Designing a helical binder for a Chitinophaga saposin B-type domain protein

This site poses a problem of mixed chemistry: leucines and phenylalanines, spread over strands and helices, lie beside charged groups and exposed backbone. A binder has to cover the greasy parts without stranding polar groups away from water. The target is a saposin B-type domain-containing protein from Chitinophaga, possibly just one domain of it.

Target sequence: MEITFHILLHLKTMDGHENFGKFCMGHDREAAESIFHQLKGNSNVTDQCGLCLEFIEMHDNLPYNIRLMSCTLDQLAENVKIITKETFKRFAV

Starting 90-residue minibinder: MRDELREAAAQSVFDLFDRLDRNYDRIIDAFIEAGRRQGEESVSPVLRRLFEYLFDILVSYGPSEVSPEEFEELRRVLKRILRLVEEREQ

The predicted pose of the binder on its target:
């Protein structure tokens, strides 16, 4: 069984929520959750939210656990920086 | 030492821009609507900052099989998208 963690970026369009970005967080649950906890936003997500992030634990490429967070556009920009910088930091040693 | 997550992050950015190019009409409207719901006068400055940052990641860490010509085409796509956002916000 292969376990992977991902963060997906979603926008609300006329046709529903559309995924426009997906970042792989690797296999380490503690490291992936640490990154998601650093992200800025609101865990109270509704259908009216225009922007949201989805933290997905995948088992053999099937979704096992999903957490959502809404955010502003400014927060999205900062969150993408956090995601990418933490990814690079884990391999800087 | 193999930096698989750095390459995966760069590939994720490339795939993001590919999705933007394929669906720019809907995605531009969605960004503008999201900004309006948040009380923003304009989303263009934050989108420019975000896309320029992501593009810098691709230049710095992108897959080696992406040619300089493909990077220039992507740059043109991003400039066009940002121009369209400004036009639609008027």

All structures here are computer models, and every binding effect is predicted from them, not measured. Each round mutates the incumbent, the best design so far, and is judged against it. Target residues are always marked as such; the rest are the binder's.

1. Q: Is Gly35→Trp + Gln38→Tyr predicted to be good or bad for binding? A: Very bad. In helix 1, Gly35 grazes target Leu73, while Gln38 rests on target Thr72 and hydrogen-bonds to the backbone of target Leu73. The variant has no reliable docked arrangement, so its contacts are unknown. Two large rings may simply not fit here.

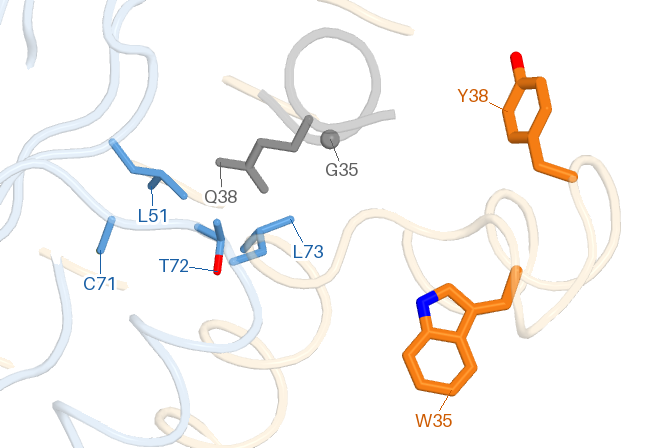
Gly35→Trp + Gln38→Tyr laid onto the earlier pose near target Thr72 and Leu73, with old side chains gray, new ones orange and target residues blue. These views use one predicted model apiece and draw its polar contacts as dashes; the text follows the consensus of the predictions, so the two can differ.

2. Q: Could you say whether Gln38→Val + Arg49→Gln + Tyr61→Leu is predicted to be favourable? A: No, highly unfavourable. Val38 loses the backbone hydrogen bond and only brushes target Thr72. In helix 2, Gln49 gives up a salt bridge to target Asp74 and finds no replacement, while Leu61 still meets target Phe88. The blame cannot be divided among the three.

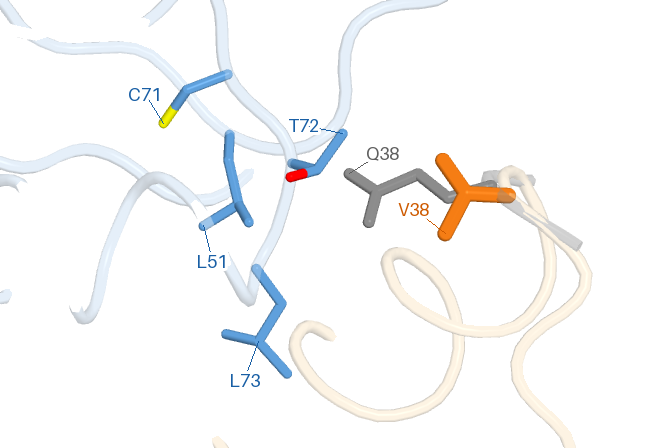
Gln38→Val beside target Thr72 and Leu73.

3. Q: How does predicted binding shift, if at all, with Ala34→Asp + Arg37→Tyr + Tyr61→Met? A: It shifts far downward, and the model cannot place the binder with confidence. In the incumbent, Ala34 fits against target Gly50 and Leu51, Arg37 hydrogen-bonds to the backbone of target Gln48, and Tyr61 touches target Phe88. Forcing a carboxylate into alanine's nonpolar niche is one plausible cause.

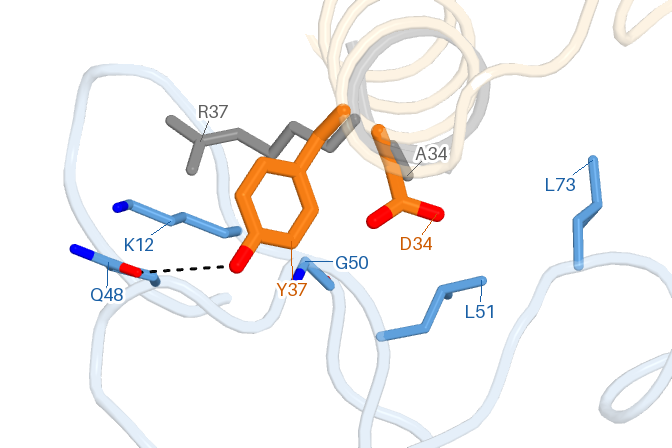
Ala34→Asp + Arg37→Tyr near target Gln48, Gly50 and Leu51.

4. Q: In what direction, if any, would Leu5→Asn + Arg19→Asn + Phe31→Met move predicted binding? A: Sharply downward. Asn5 still touches target Phe91, but offers an amide in place of hydrocarbon. The binder's Asn19 bonds to the backbone of target Phe20 instead of to target Asn19. Met31 keeps target Leu11 and Phe20 but misses target Leu73. Helix 2 also loses contacts with target Thr84, so the damage may be distributed.

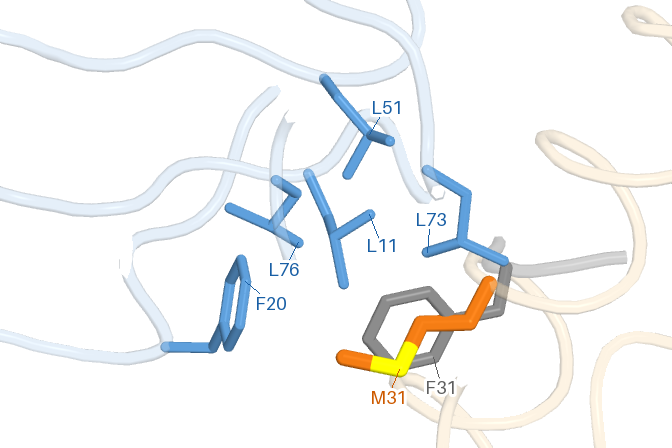
Phe31→Met among target Leu11, Phe20 and Leu73.

5. Q: Good or bad for predicted binding: Arg49→Asn + Ile57→Met? A: Good, and this becomes the incumbent. Position 49 trades its salt bridge with target Asp74 for a hydrogen bond to target Lys81. Met57 leaves target Thr84 but keeps target Phe88, which Ala10 and Val13 now also touch. Fuller burial of that ring may help, though neither mutation is tested alone.

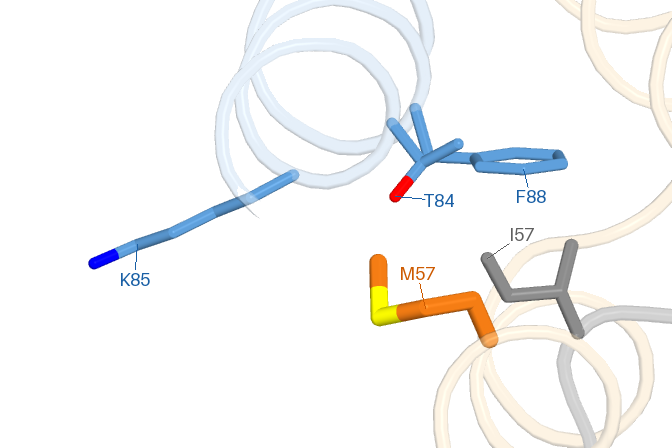
Ile57→Met beside target Thr84 and Phe88.

6. Q: Would the models call Val13→Ala + Leu16→Ile + Arg19→Met a favourable change? A: No, strongly unfavourable. Ala13 no longer reaches target Phe88, and neither do Ala9 and Ala10. Ile16 keeps target Phe23 and adds target Gly21. Met19 stays on target Phe20 but cannot make arginine's hydrogen bonds to target Asn19. Both the uncovered ring and the missing polar anchor could matter.

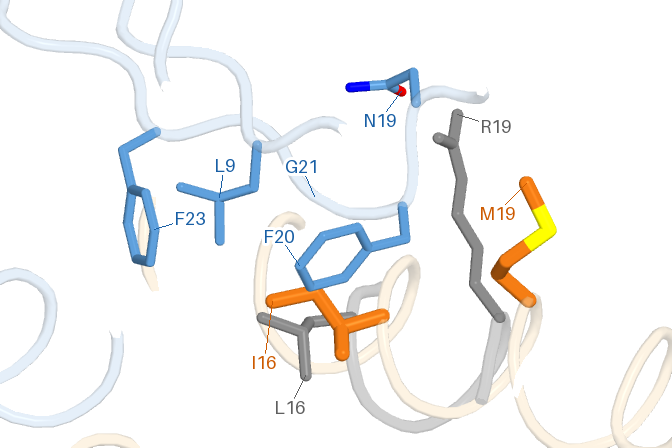
Leu16→Ile + Arg19→Met near target Asn19, Phe20 and Phe23.

7. Q: Can you tell me how predicted binding shifts with Leu5→Glu + Asn49→Lys + Met57→Arg? A: It shifts downward. Lys49 loses the hydrogen bond to target Lys81, a residue of like charge. Glu5 and Arg57 still touch target Phe91 and Phe88 respectively, but charged groups probably cover these rings less well than leucine and methionine do.

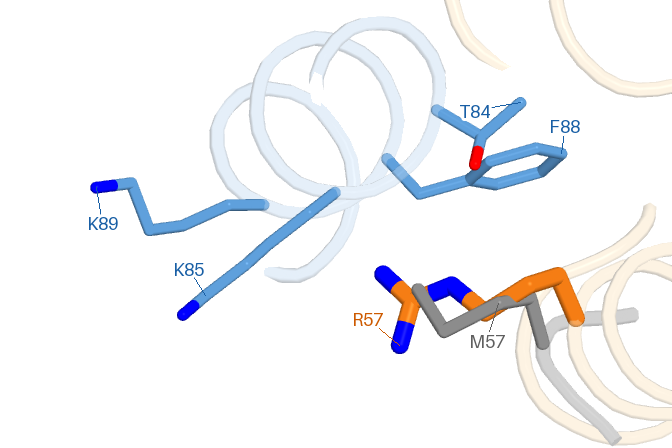
Met57→Arg near target Lys85, Phe88 and Lys89.

8. Q: Which way, if any, would Ala10→Val + Gln38→Glu + Val46→Ile move predicted binding? A: Upward, and all three are carried forward. Val10 and Ile46 keep their partners, target Phe88 and Leu73 respectively, with more hydrocarbon to bury. Glu38 stays on target Thr72 but drops the bond to the backbone of target Leu73, which therefore seems dispensable. Snugger packing is a plausible reason for the gain.

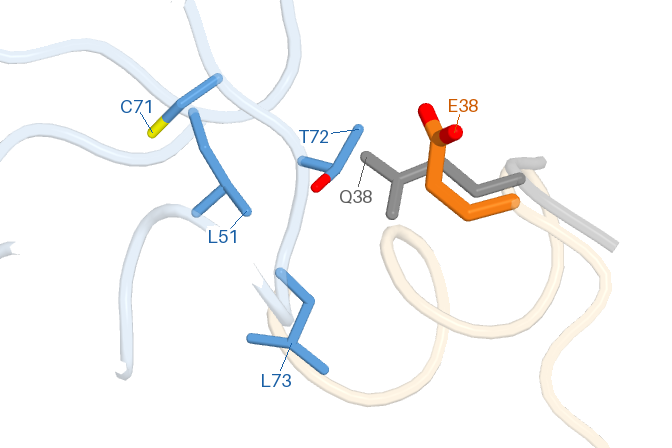
Gln38→Glu beside target Thr72 and Leu73.

9. Q: Is Ile27→Tyr + Phe31→Met + Tyr53→Asp expected to be good or bad for binding? A: Neither, so the incumbent stays. Where Ile27 makes only glancing contact, Tyr27 lies against target Leu11, Thr13 and Phe20 and hydrogen-bonds to target Glu18. Asp53 adds a salt bridge to target Lys81, which Tyr53 only leans on. Met31 loses target Leu51. Gains and losses may cancel.

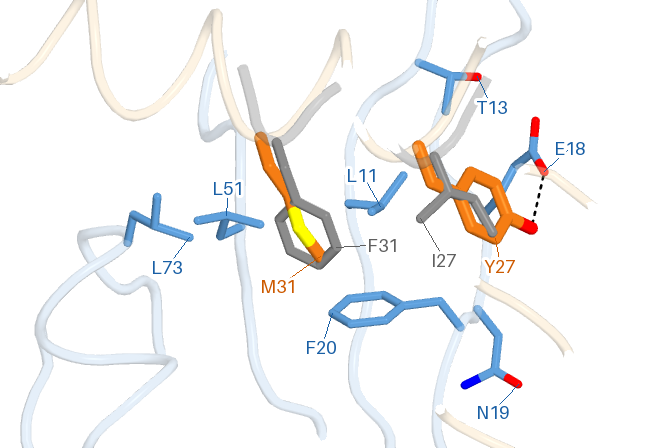
Phe31→Met + Ile27→Tyr near target Leu11, Glu18, Phe20 and Leu51.

10. Q: Sorry to bother you, but is Ala30→Met + Leu58→Gln predicted to be favourable? A: No, unfavourable. Met30 keeps target Leu11 and Thr13 and extends to target Glu18, while Arg26 loses target Thr13. Gln58 only skims target Phe88, which Leu58 presses against. Crowding at position 30, or an amide beside the ring, might be responsible.

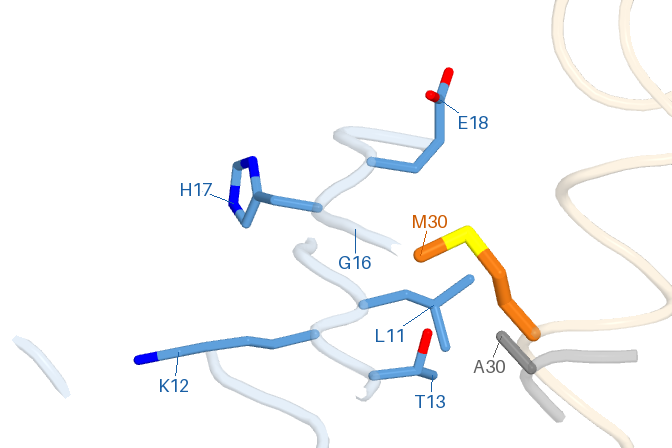
Ala30→Met near target Leu11, Thr13 and Glu18.

11. Q: What shift in binding, if any, is predicted for Ser12→Ile + Arg37→Leu? A: A large shift downward. Ile12 keeps target Phe23 and gains target Cys24, but lacks the hydroxyl that bonds Ser12 to the backbone of target Lys22. Arg37 has only faint contacts by now, and Leu37 has no steady one. The lost bond is the likelier cause, since covering a backbone polar group without a partner is costly.

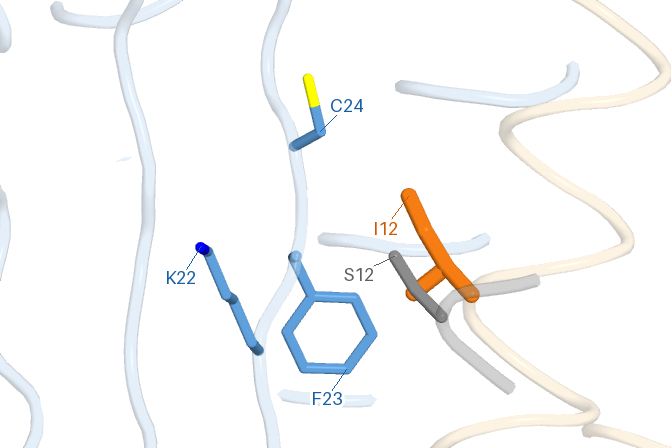
Ser12→Ile beside target Lys22, Phe23 and Cys24.

12. Q: In what direction would Tyr53→Lys + Leu54→Val move predicted binding? A: Steeply downward. Lys53 still touches target Lys81, now pairing two positive side chains. The shorter Val54 keeps target Thr84 but loses target Val80. Repulsion and looser packing may both count, and valine also suits a helix less well than leucine.

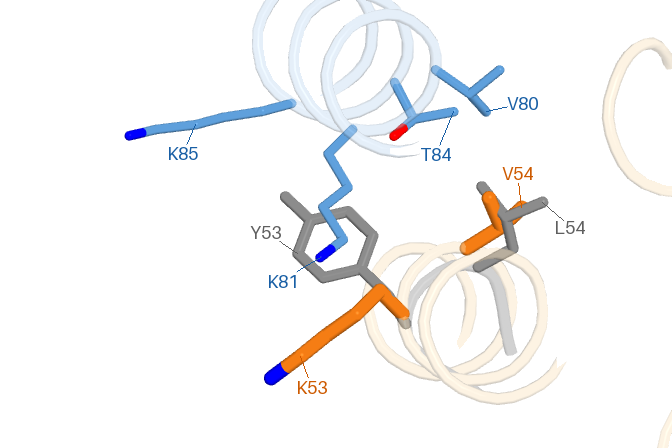
Leu54→Val + Tyr53→Lys facing target Val80, Lys81 and Thr84.

13. Q: Good or bad in the models: Arg2→Asn + Leu16→Phe + Arg19→Asn? A: Neither good nor bad. Position 2 grazes target Phe91 either way. Phe16 extends from target Phe23 to target Leu9 and Phe20. The binder's Asn19 replaces the bonds to target Asn19 with one to the backbone of target Phe20. With Arg19→Asn tolerated here and Phe31→Met in round 9, suspicion for round 4 leans toward Leu5→Asn.

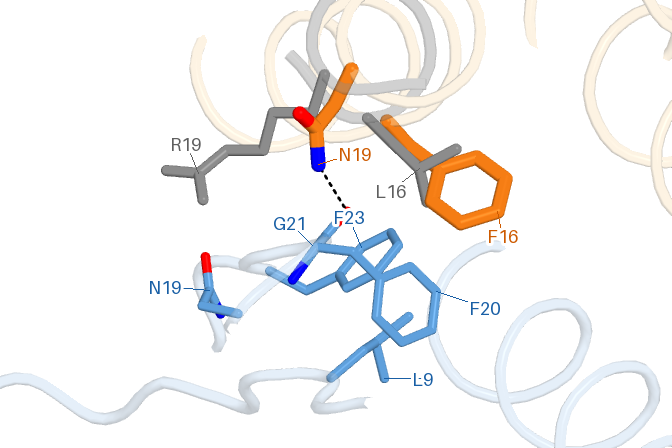
Arg19→Asn + Leu16→Phe near target Leu9, Asn19, Phe20 and Phe23.

14. Q: Could you say whether Tyr53→Asp + Leu54→Ala is expected to favour binding? A: No, it is unfavourable. Asp53 touches target Lys81 as tyrosine does, this time without a salt bridge. Ala54 reaches neither target Val80 nor Thr84. Since Asp53 is tolerated in round 9, the missing leucine is the stronger suspect.

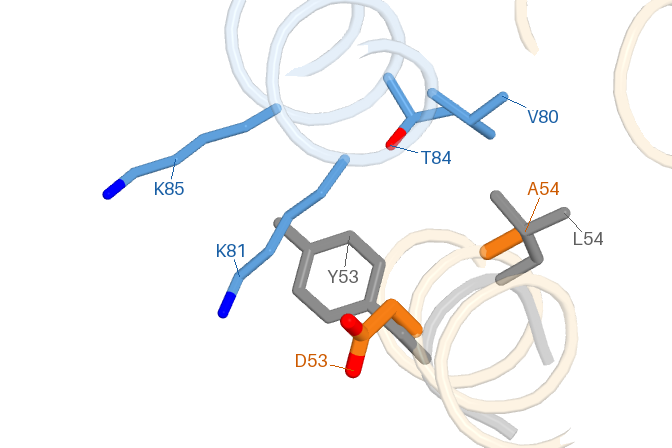
Tyr53→Asp + Leu54→Ala facing target Val80, Lys81 and Thr84.

15. Q: Would it be possible to tell me how predicted binding shifts with Asn23→Asp + Glu38→Asp? A: It doesn't shift appreciably. Position 23 loses a faint contact with target Glu18, which gains a salt bridge to Arg19. Asp38 keeps target Thr72 and restores the bond to the backbone of target Leu73, again suggesting that this bond decides little.

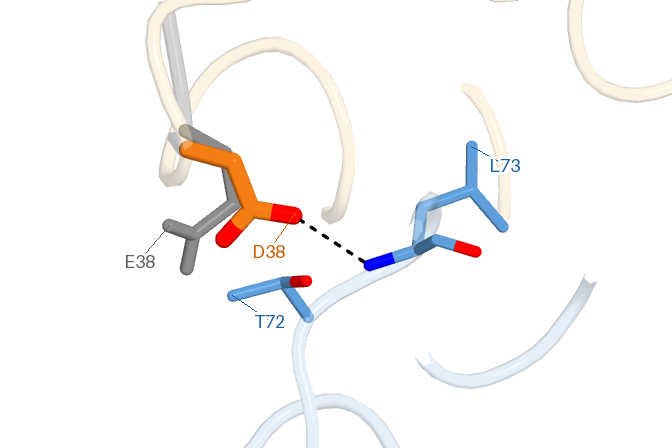
Glu38→Asp beside target Thr72 and Leu73.

16. Q: Where, if anywhere, would Leu5→Val + Val10→Ile + Arg26→Gln move predicted binding? A: Downward. Val5 keeps target Phe91 but falls short of target Gly26 and His27. Ile10 stays on target Phe88. Gln26 gives up the salt bridge to target Glu18 and its firm contact with target Thr13. Either the shorter reach or the lost charge could explain the drop.

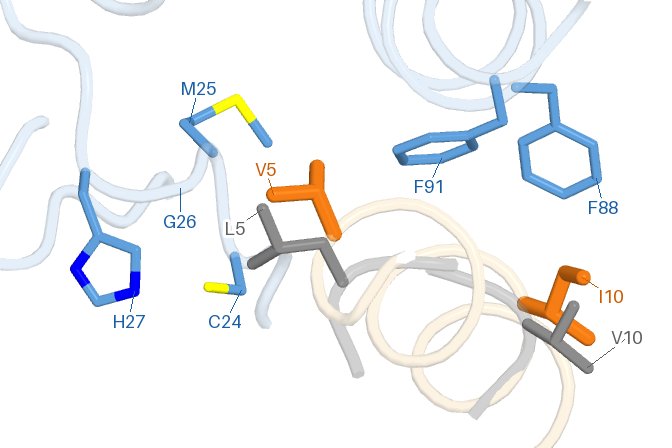
Leu5→Val + Val10→Ile near target Gly26, His27, Phe88 and Phe91.

17. Q: Good or bad for predicted binding: Ile46→Met + Leu58→Ala + Tyr61→His? A: Neither. Met46 adds target Ala77 to its contact with target Leu73. Ala58 leaves target Phe88, while His61 keeps that ring but loses target Ala92. Leu58's contact thus looks expendable in this combination, so its loss alone may not explain round 10.

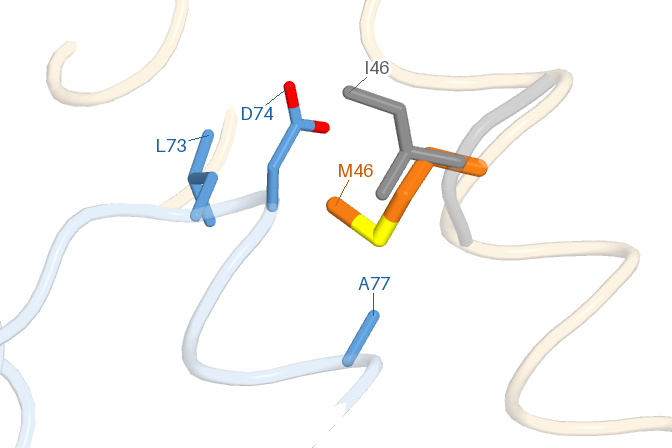
Ile46→Met near target Leu73, Asp74 and Ala77.

The best design overall comes from round 8 and carries Ala10→Val + Gln38→Glu + Val46→Ile + Arg49→Asn + Ile57→Met. It has a confidently modelled interface and is predicted to bind better than the start.

Final sequence: MRDELREAAVQSVFDLFDRLDRNYDRIIDAFIEAGRREGEESVSPILRNLFEYLFDMLVSYGPSEVSPEEFEELRRVLKRILRLVEEREQ

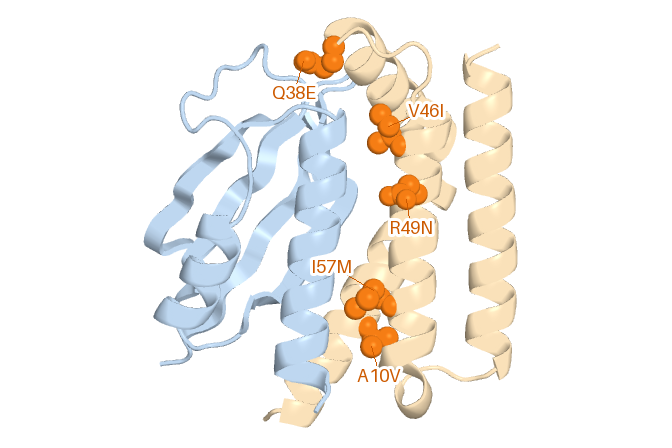
The final complex, with the target pale blue, the binder pale orange and side chains that differ from the start as orange spheres.

What does this target want? Every round combines mutations, so lessons about single positions are inferences. The predictions favour nonpolar cover for its exposed rings: Val10, Val13 and Met57 around target Phe88, and Leu5 on target Phe91. They also favour a full-length leucine at 54 against target Val80 and Thr84, and hydrophobic residues at 31 and 46 around target Leu73. The favoured polar contacts are Ser12 to the backbone of target Lys22, Arg26 to target Glu18, Asn49 to target Lys81, and a hydrogen-bonding side chain at 19. Position 38 accepts glutamine, glutamate or aspartate.

The predictions argue against bulk or charge at the small residues Ala30, Ala34 and Gly35, polar or charged replacements at 5 and 57, lysines facing target Lys81, and trimming Val13 or Leu54. Extra contacts alone do not assure better predicted binding.